# Side-chain edits in a minibinder against phosphoribosyl-ATP pyrophosphatase

The target is an archaeal phosphoribosyl-ATP pyrophosphatase.

Target sequence: MSGDGHDGDEVLDELFEVIESRKEELPDGSYTASLFTHEKGENAVLEKLGEETTELLLAAKDDDDEELAHEAADIVYHLLVLLSMKDMELADLRAELRKRR

Starting binder sequence: NLPKIRQKVKIVATKMEGGAEITAVILPRIVKQGEKYTVYMGILLSVEKDGKLPQAITLYDYKLKNEKQLKELLNYALQQAKKNYEKVEVYQ

Predicted starting complex, target first:
């Protein structure tokens, strides 16, 4: 049991909250906001997921661990954006992950 | 062990055909180790039509003897993109 008052040491919750903030506020110069206002709609995020996945596969083949972690983080980020676009909650993802234990 | 020197190139080729937007994202990852080059080539093909977006990823590995072969491979990829697509952008 952590005694520091930081029970939600869950970077995914913090990141999802930032994404939701960008969705609502749409600040100028925000990459995240640009995804929500993109003329292609959600397909912009789907295309980014395809691209980041391709980069991840290449990094894995090259044994580039640093780039692998980078691309994995980009995939997770864009997955969270997609969940937000679908008006899903992070809890929905957690429920599915729990089934795989 | 000789260090790996890595470089990434991104070629985005786009065309409109039969009411679809077709995009090829060509991602050569260039790895130089000593005098040898390896290129891990990823190609993401996306077809957007009527709100659908089927995608395919294809991977190729090229082990190259020298810089001349590297330049030939990269030029071939670029020329194929220019031949088959309407707009081609290159990013490094």
């Amino acid at each position: 049991m952590s005694g520091d008052g930081h029970d939600g040491d869950e970077v995914l919750d913090e990141l999802f909250e930032v994404i939701e903030s960008r969705k609502e506020e749409l600040p100028d110069g925000s990459y995240t906001a640009s995804l929500f206002t993109h003329e292609k709609g959600e397909n912009a995020v789907l295309e980014k997921l395809g691209e980041e996945t391709t980069e991840l596969l290449l990094a894995a083949k090259d044994d580039d661990d640093e780039e692998l972690a980078h691309e994995a983080a980009d995939i997770v980020y864009h997955l969270l954006v997609l969940l937000s676009m679908k008006d899903m909650e992070l809890a929905d993802l957690r429920a599915e992950l729990r089934k795989r234990r | 062990n000789l260090p790996k020197i890595r470089q990434k190139v991104k070629i985005v080729a786009t065309k409109m055909e039969g009411g679809a937007e077709i995009t090829a994202v060509i991602l050569p990852r260039i790895v130089k180790q000593g005098e040898k080059y390896t290129v891990y080539m990823g190609i993401l093909l996306s077809v957007e039509k009527d709100g659908k977006l089927p995608q395919a990823i294809t991977l190729y590995d090229y082990k190259l003897k020298n810089e001349k072969q590297l330049k030939e491979l990269l030029n071939y990829a670029l020329q194929q993109a220019k031949k088959n697509y309407e707009k081609v952008e290159v990013y490094q």

All structures and binding effects described here are predicted by computation, not measured in a laboratory.

## L2S

The L2S mutant is expected to be a stronger binder than the starting design. Neither leucine nor serine at this loop position keeps a steady contact with the target, so the contacts do not explain the gain. The mutant becomes the incumbent, the best design so far and the basis for further edits.

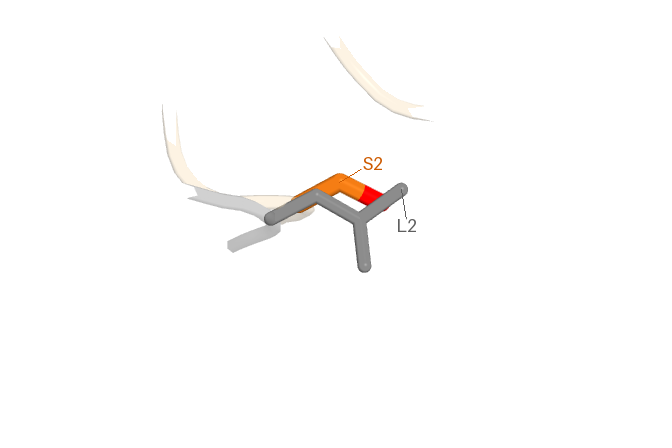
L2S, with the old side chain in gray and the new in orange; target residues, otherwise blue, are too distant to be drawn. In every panel, a dashed line is a polar contact in that particular model; the text follows the consensus of the predictions, so the two can differ.

## R6G and L44Y

Together, R6G and L44Y are expected to give a weaker binder, and neither is kept. In the incumbent, Arg6 on the first strand forms salt bridges with target Asp62 and Asp64, while Leu44 on the third rests against target Gly50 and Glu51. The mutant cannot be placed reliably on the target. Lost charge pairing and tyrosine's bulk are both plausible causes.

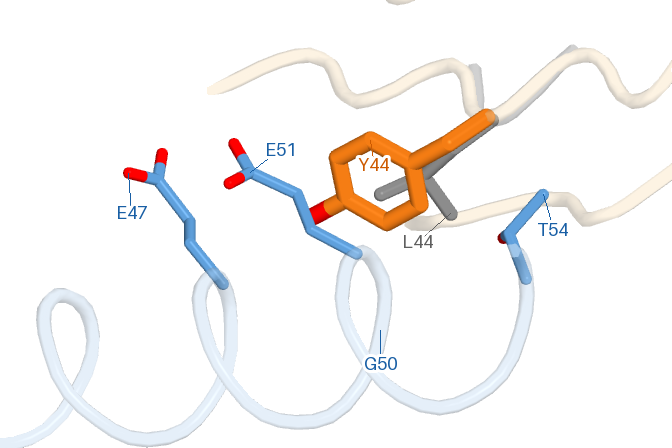
L44Y beside target Glu47, Gly50, Glu51 and Thr54.

## G51E

With G51E, the design is expected to be a far weaker binder, so the incumbent stands. The binder's loop residue Gly51 only grazes target Asn43, and the mutant has no dependable bound arrangement. Glutamate may strain a loop suited to glycine or be repelled by the acidic target surface.

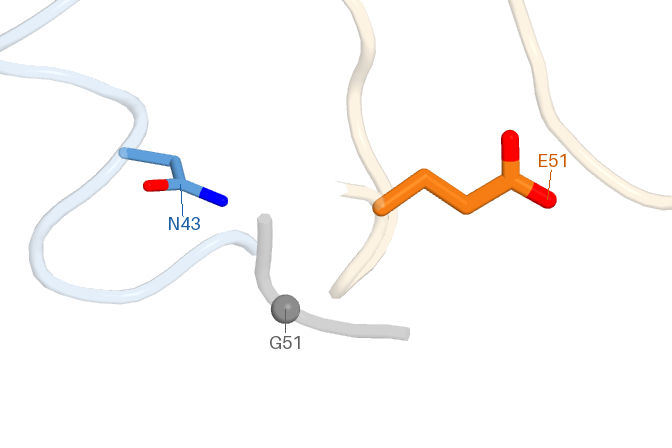
G51E laid onto the incumbent's pose, near target Asn43.

## K4L and L53I

The mutant carrying K4L and L53I is expected to be a much weaker binder and is discarded. Both positions lie in binder loops. Lys4 engages target Asp62 through a salt bridge and a hydrogen bond to its backbone, and Leu53 lies against target Asn43, Leu46 and Glu47. The mutant's placement is uncertain, and either the missing charge or isoleucine's different branching could be responsible.

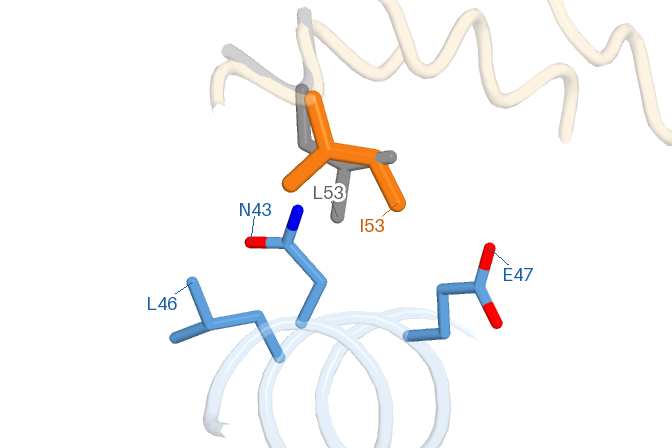
L53I with target Asn43, Leu46 and Glu47.

## T58S

T58S is expected to leave binding about the same and is not carried forward. Neither threonine nor serine at this fourth-strand position steadily touches the target. The neighbouring binder residue Ile57 gains contact with target Leu57, without evident benefit.

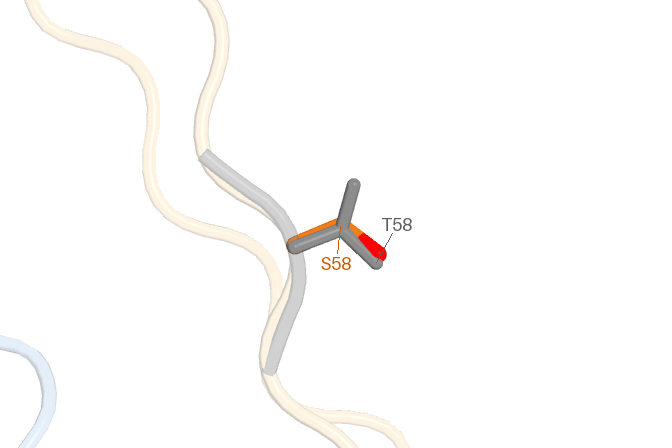
T58S, with no target residue near enough to draw.

## L44V

A weaker binder is expected from L44V, so leucine stays. The shorter valine still meets target Gly50 but exchanges Glu51 for Thr54, and binder Ile57 loses its packing against target Thr53. Leucine's reach and shape appear to suit this stretch of target helix better.

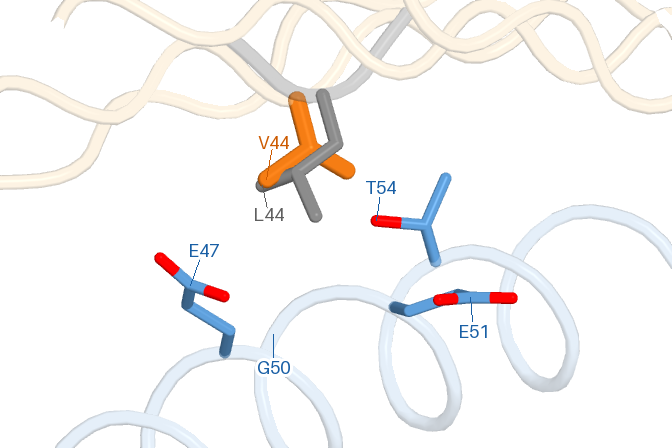
L44V facing target Glu47, Gly50, Glu51 and Thr54.

## K10H

The K10H mutant is expected to be a weaker binder and is set aside. Lys10, on the binder's first strand, forms a salt bridge with target Glu51, which histidine scarcely reaches. Being shorter and mostly uncharged, histidine is probably a poor partner for that carboxylate. Binder Arg29 also shifts a salt bridge from target Glu55 to Asp62.

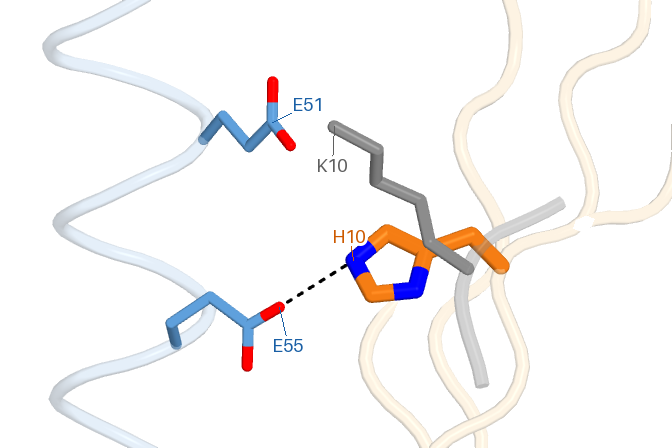
K10H with target Glu51 and Glu55.

## L27H and L44T

Combining L27H with L44T is expected to make a far weaker binder, and both edits are dropped. The incumbent's Leu27, on the second strand, covers target Thr54 and Glu55, next to the patch under binder Leu44. No trustworthy bound position emerges for the mutant. More polar side chains probably spoil this packing, although their effects cannot be separated.

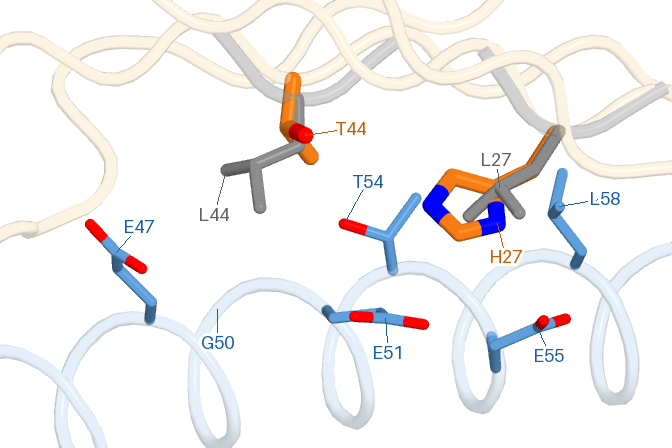
L27H and L44T laid onto the incumbent's pose, with target Glu47, Gly50, Glu51, Thr54, Glu55 and Leu58.

## M16E and D61E

With M16E and D61E, the design is expected to be a stronger binder, and both edits join L2S in the incumbent. Binder position 16, on the first strand, has no lasting target contact before or after. On the fourth strand, the salt bridge from Asp61 to target Lys61 gives way to a marginal contact from glutamate. These contacts do not account for the gain, and neither edit can be credited alone.

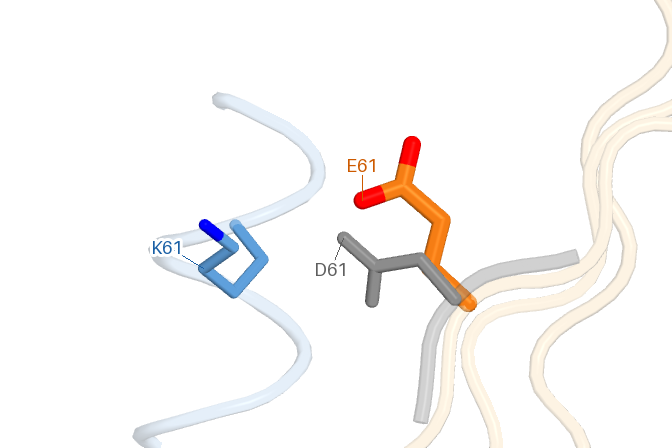
D61E beside target Lys61.

## V31K and L53R

The pair V31K and L53R is expected to yield a much weaker binder and is not retained. In the incumbent, second-strand Val31 just brushes target Asp62, while Leu53 sits against target Asn43, Leu46 and Glu47. How the mutant would dock is unclear. Added positive charge is evidently not enough on this acidic surface, perhaps because arginine replaces a useful hydrophobic contact.

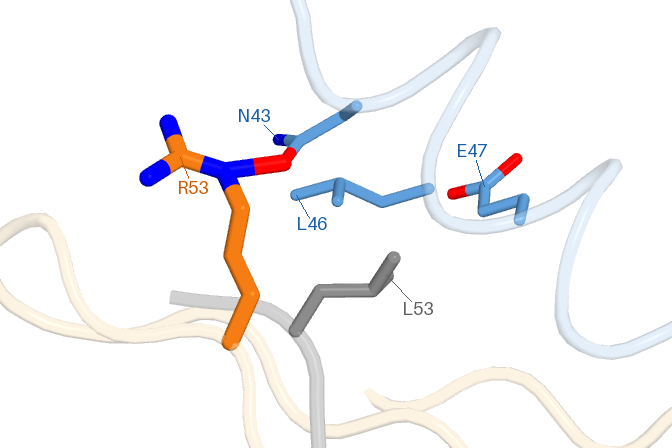
L53R with target Asn43, Leu46 and Glu47.

## Q7R and Q33T

The mutant with Q7R and Q33T is expected to be neither a stronger nor a weaker binder, leaving the incumbent in place. These positions, on the first and second strands, make no stable target contact in either form. Binder Glu48 stops packing against target Asn43, at little apparent cost.

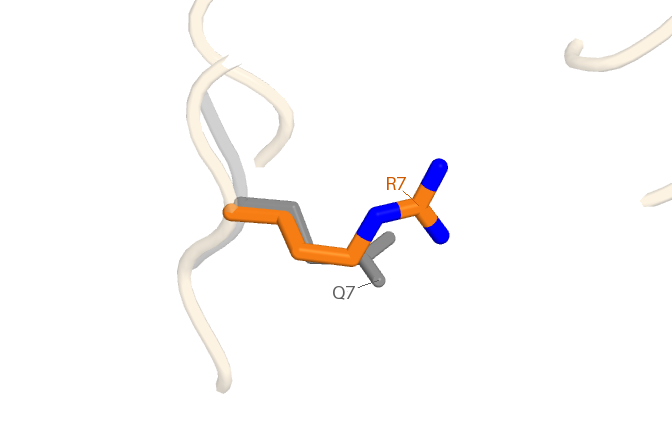
Q7R, with no target residue within drawing distance.

## L44F

L44F is expected to produce a far weaker binder and is rejected. Phenylalanine keeps leucine's contacts with target Gly50 and Glu51 and adds Glu47 and Thr54. Despite other new contacts, binder Arg29 loses its packing against target Ala59 and Asp62 and its salt bridge with Asp64. The ring may shift the binder's sheet, enlarging the local contact at the expense of a distant one.

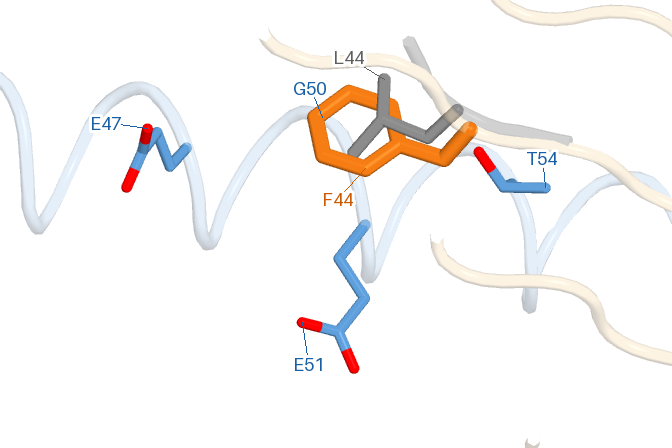
L44F against target Glu47, Gly50, Glu51 and Thr54.

## Q55M

The Q55M mutant is expected to be a stronger binder and becomes the incumbent. On the fourth strand, glutamine only skims target Leu46, Glu47 and Gly50, whereas methionine settles against Leu46. A flexible, nonpolar side chain plausibly covers that leucine better than an amide can. Binder Ser46 also gains a hydrogen bond to target Glu47, which may contribute.

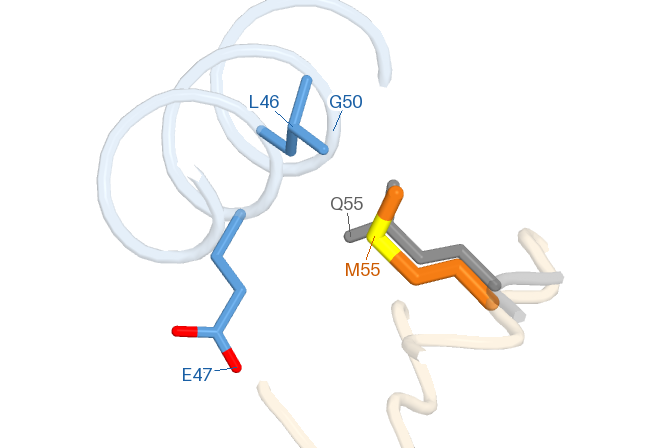
Q55M with target Leu46, Glu47 and Gly50.

## M41G

A much weaker binder is expected from M41G, so methionine is kept. This third-strand position hardly touches target Leu58 in either form. Elsewhere, binder Lys4 loses its bonds to target Asp62 and binder Arg6 its packing against target Asp64, although binder Lys8 gains salt bridges to both aspartates. Glycine may loosen the sheet and disturb the interface indirectly.

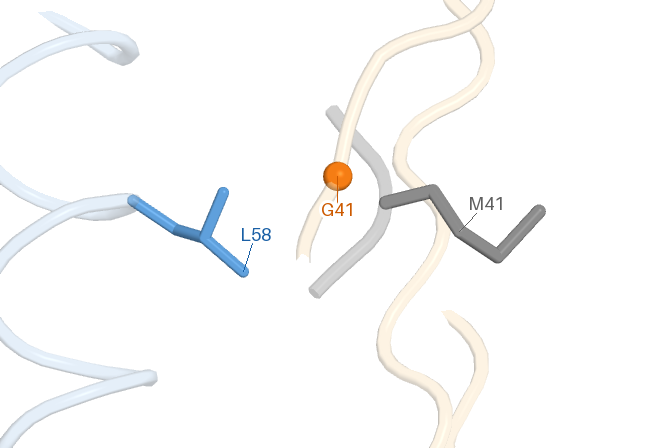
M41G near target Leu58.

## L44F and K71E

The combination of L44F and K71E is expected to be a weaker binder and is not adopted. Phenylalanine again spreads across target Glu47, Gly50, Glu51 and Thr54, and binder Arg29 again loses packing against target Ala59 and Asp62. Binder Lys8 also loses its salt bridge with target Glu71. Position 71 in the binder's helix makes no steady target contact. The penalty is smaller than for L44F alone, but the incumbent now includes Q55M, so the difference cannot be assigned to K71E.

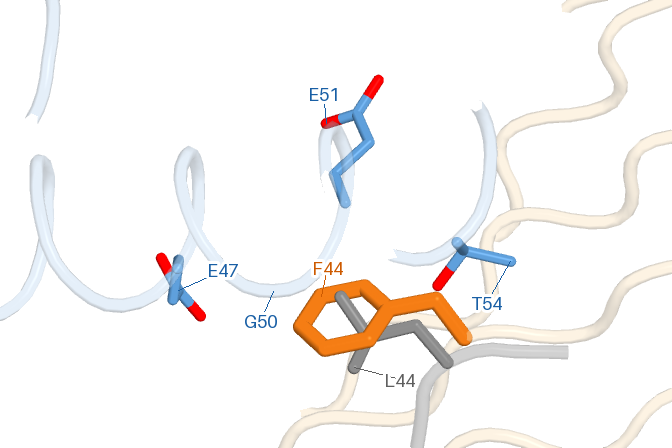
L44F with target Glu47, Gly50, Glu51 and Thr54.

## Y62F

Y62F is expected to give a binder of about equal strength, and the incumbent is unchanged. Neither ring at this fourth-strand position consistently meets the target, which suggests that the hydroxyl matters little to the interface.

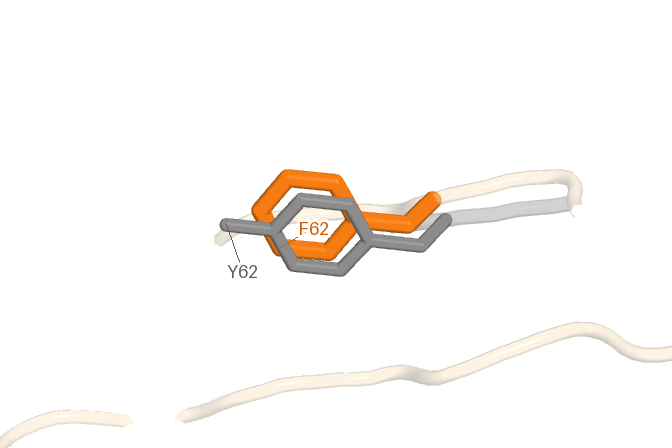
Y62F, with no target residue close enough to appear.

## L2S, M16E, Q55M and D61E together

The best design overall carries L2S, M16E, Q55M and D61E. It is expected to be a far stronger binder than the starting design, and its interface is modelled with confidence.

Final binder sequence: NSPKIRQKVKIVATKEEGGAEITAVILPRIVKQGEKYTVYMGILLSVEKDGKLPMAITLYEYKLKNEKQLKELLNYALQQAKKNYEKVEVYQ

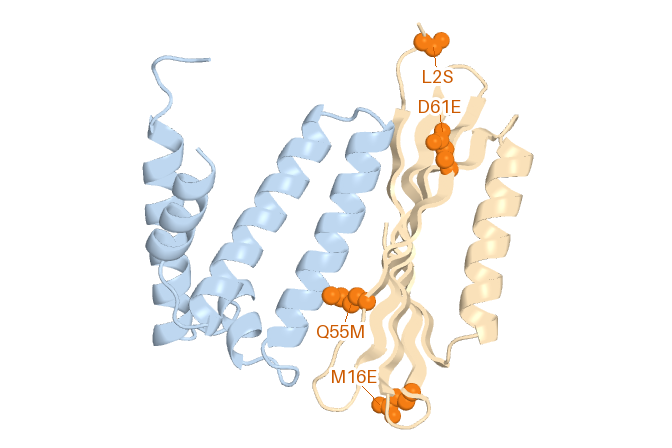
The final complex, with the target in pale blue, the binder in pale orange and side chains that differ from the start as orange spheres.

The predictions favor a sheet that lays medium-sized nonpolar side chains along the target's helical surface. Binder Val25, Leu27, Leu44, Ile57 and Leu59 cover the stretch from target Gly50 to Leu57. Binder Leu53 meets target Asn43 and Glu47, and binder Met55 covers target Leu46.

Around this patch, they favor well-placed charges. Binder Lys4, Arg6, Lys8 and Arg29 engage the acidic cluster of target Asp62, Asp64, Glu67 and Glu71, while binder Lys10 and Glu21 pair with target Glu51 and Lys40, respectively. Hydrogen bonds link binder Ser46 to target Glu47, and binder Glu48 and the Gly51 backbone to target Asn43.

Single edits argue against valine or phenylalanine at binder position 44, histidine at 10, glutamate at 51 and glycine at 41. Paired edits suggest, less firmly, keeping the positive charges at 4 and 6 and the leucines at 27 and 53.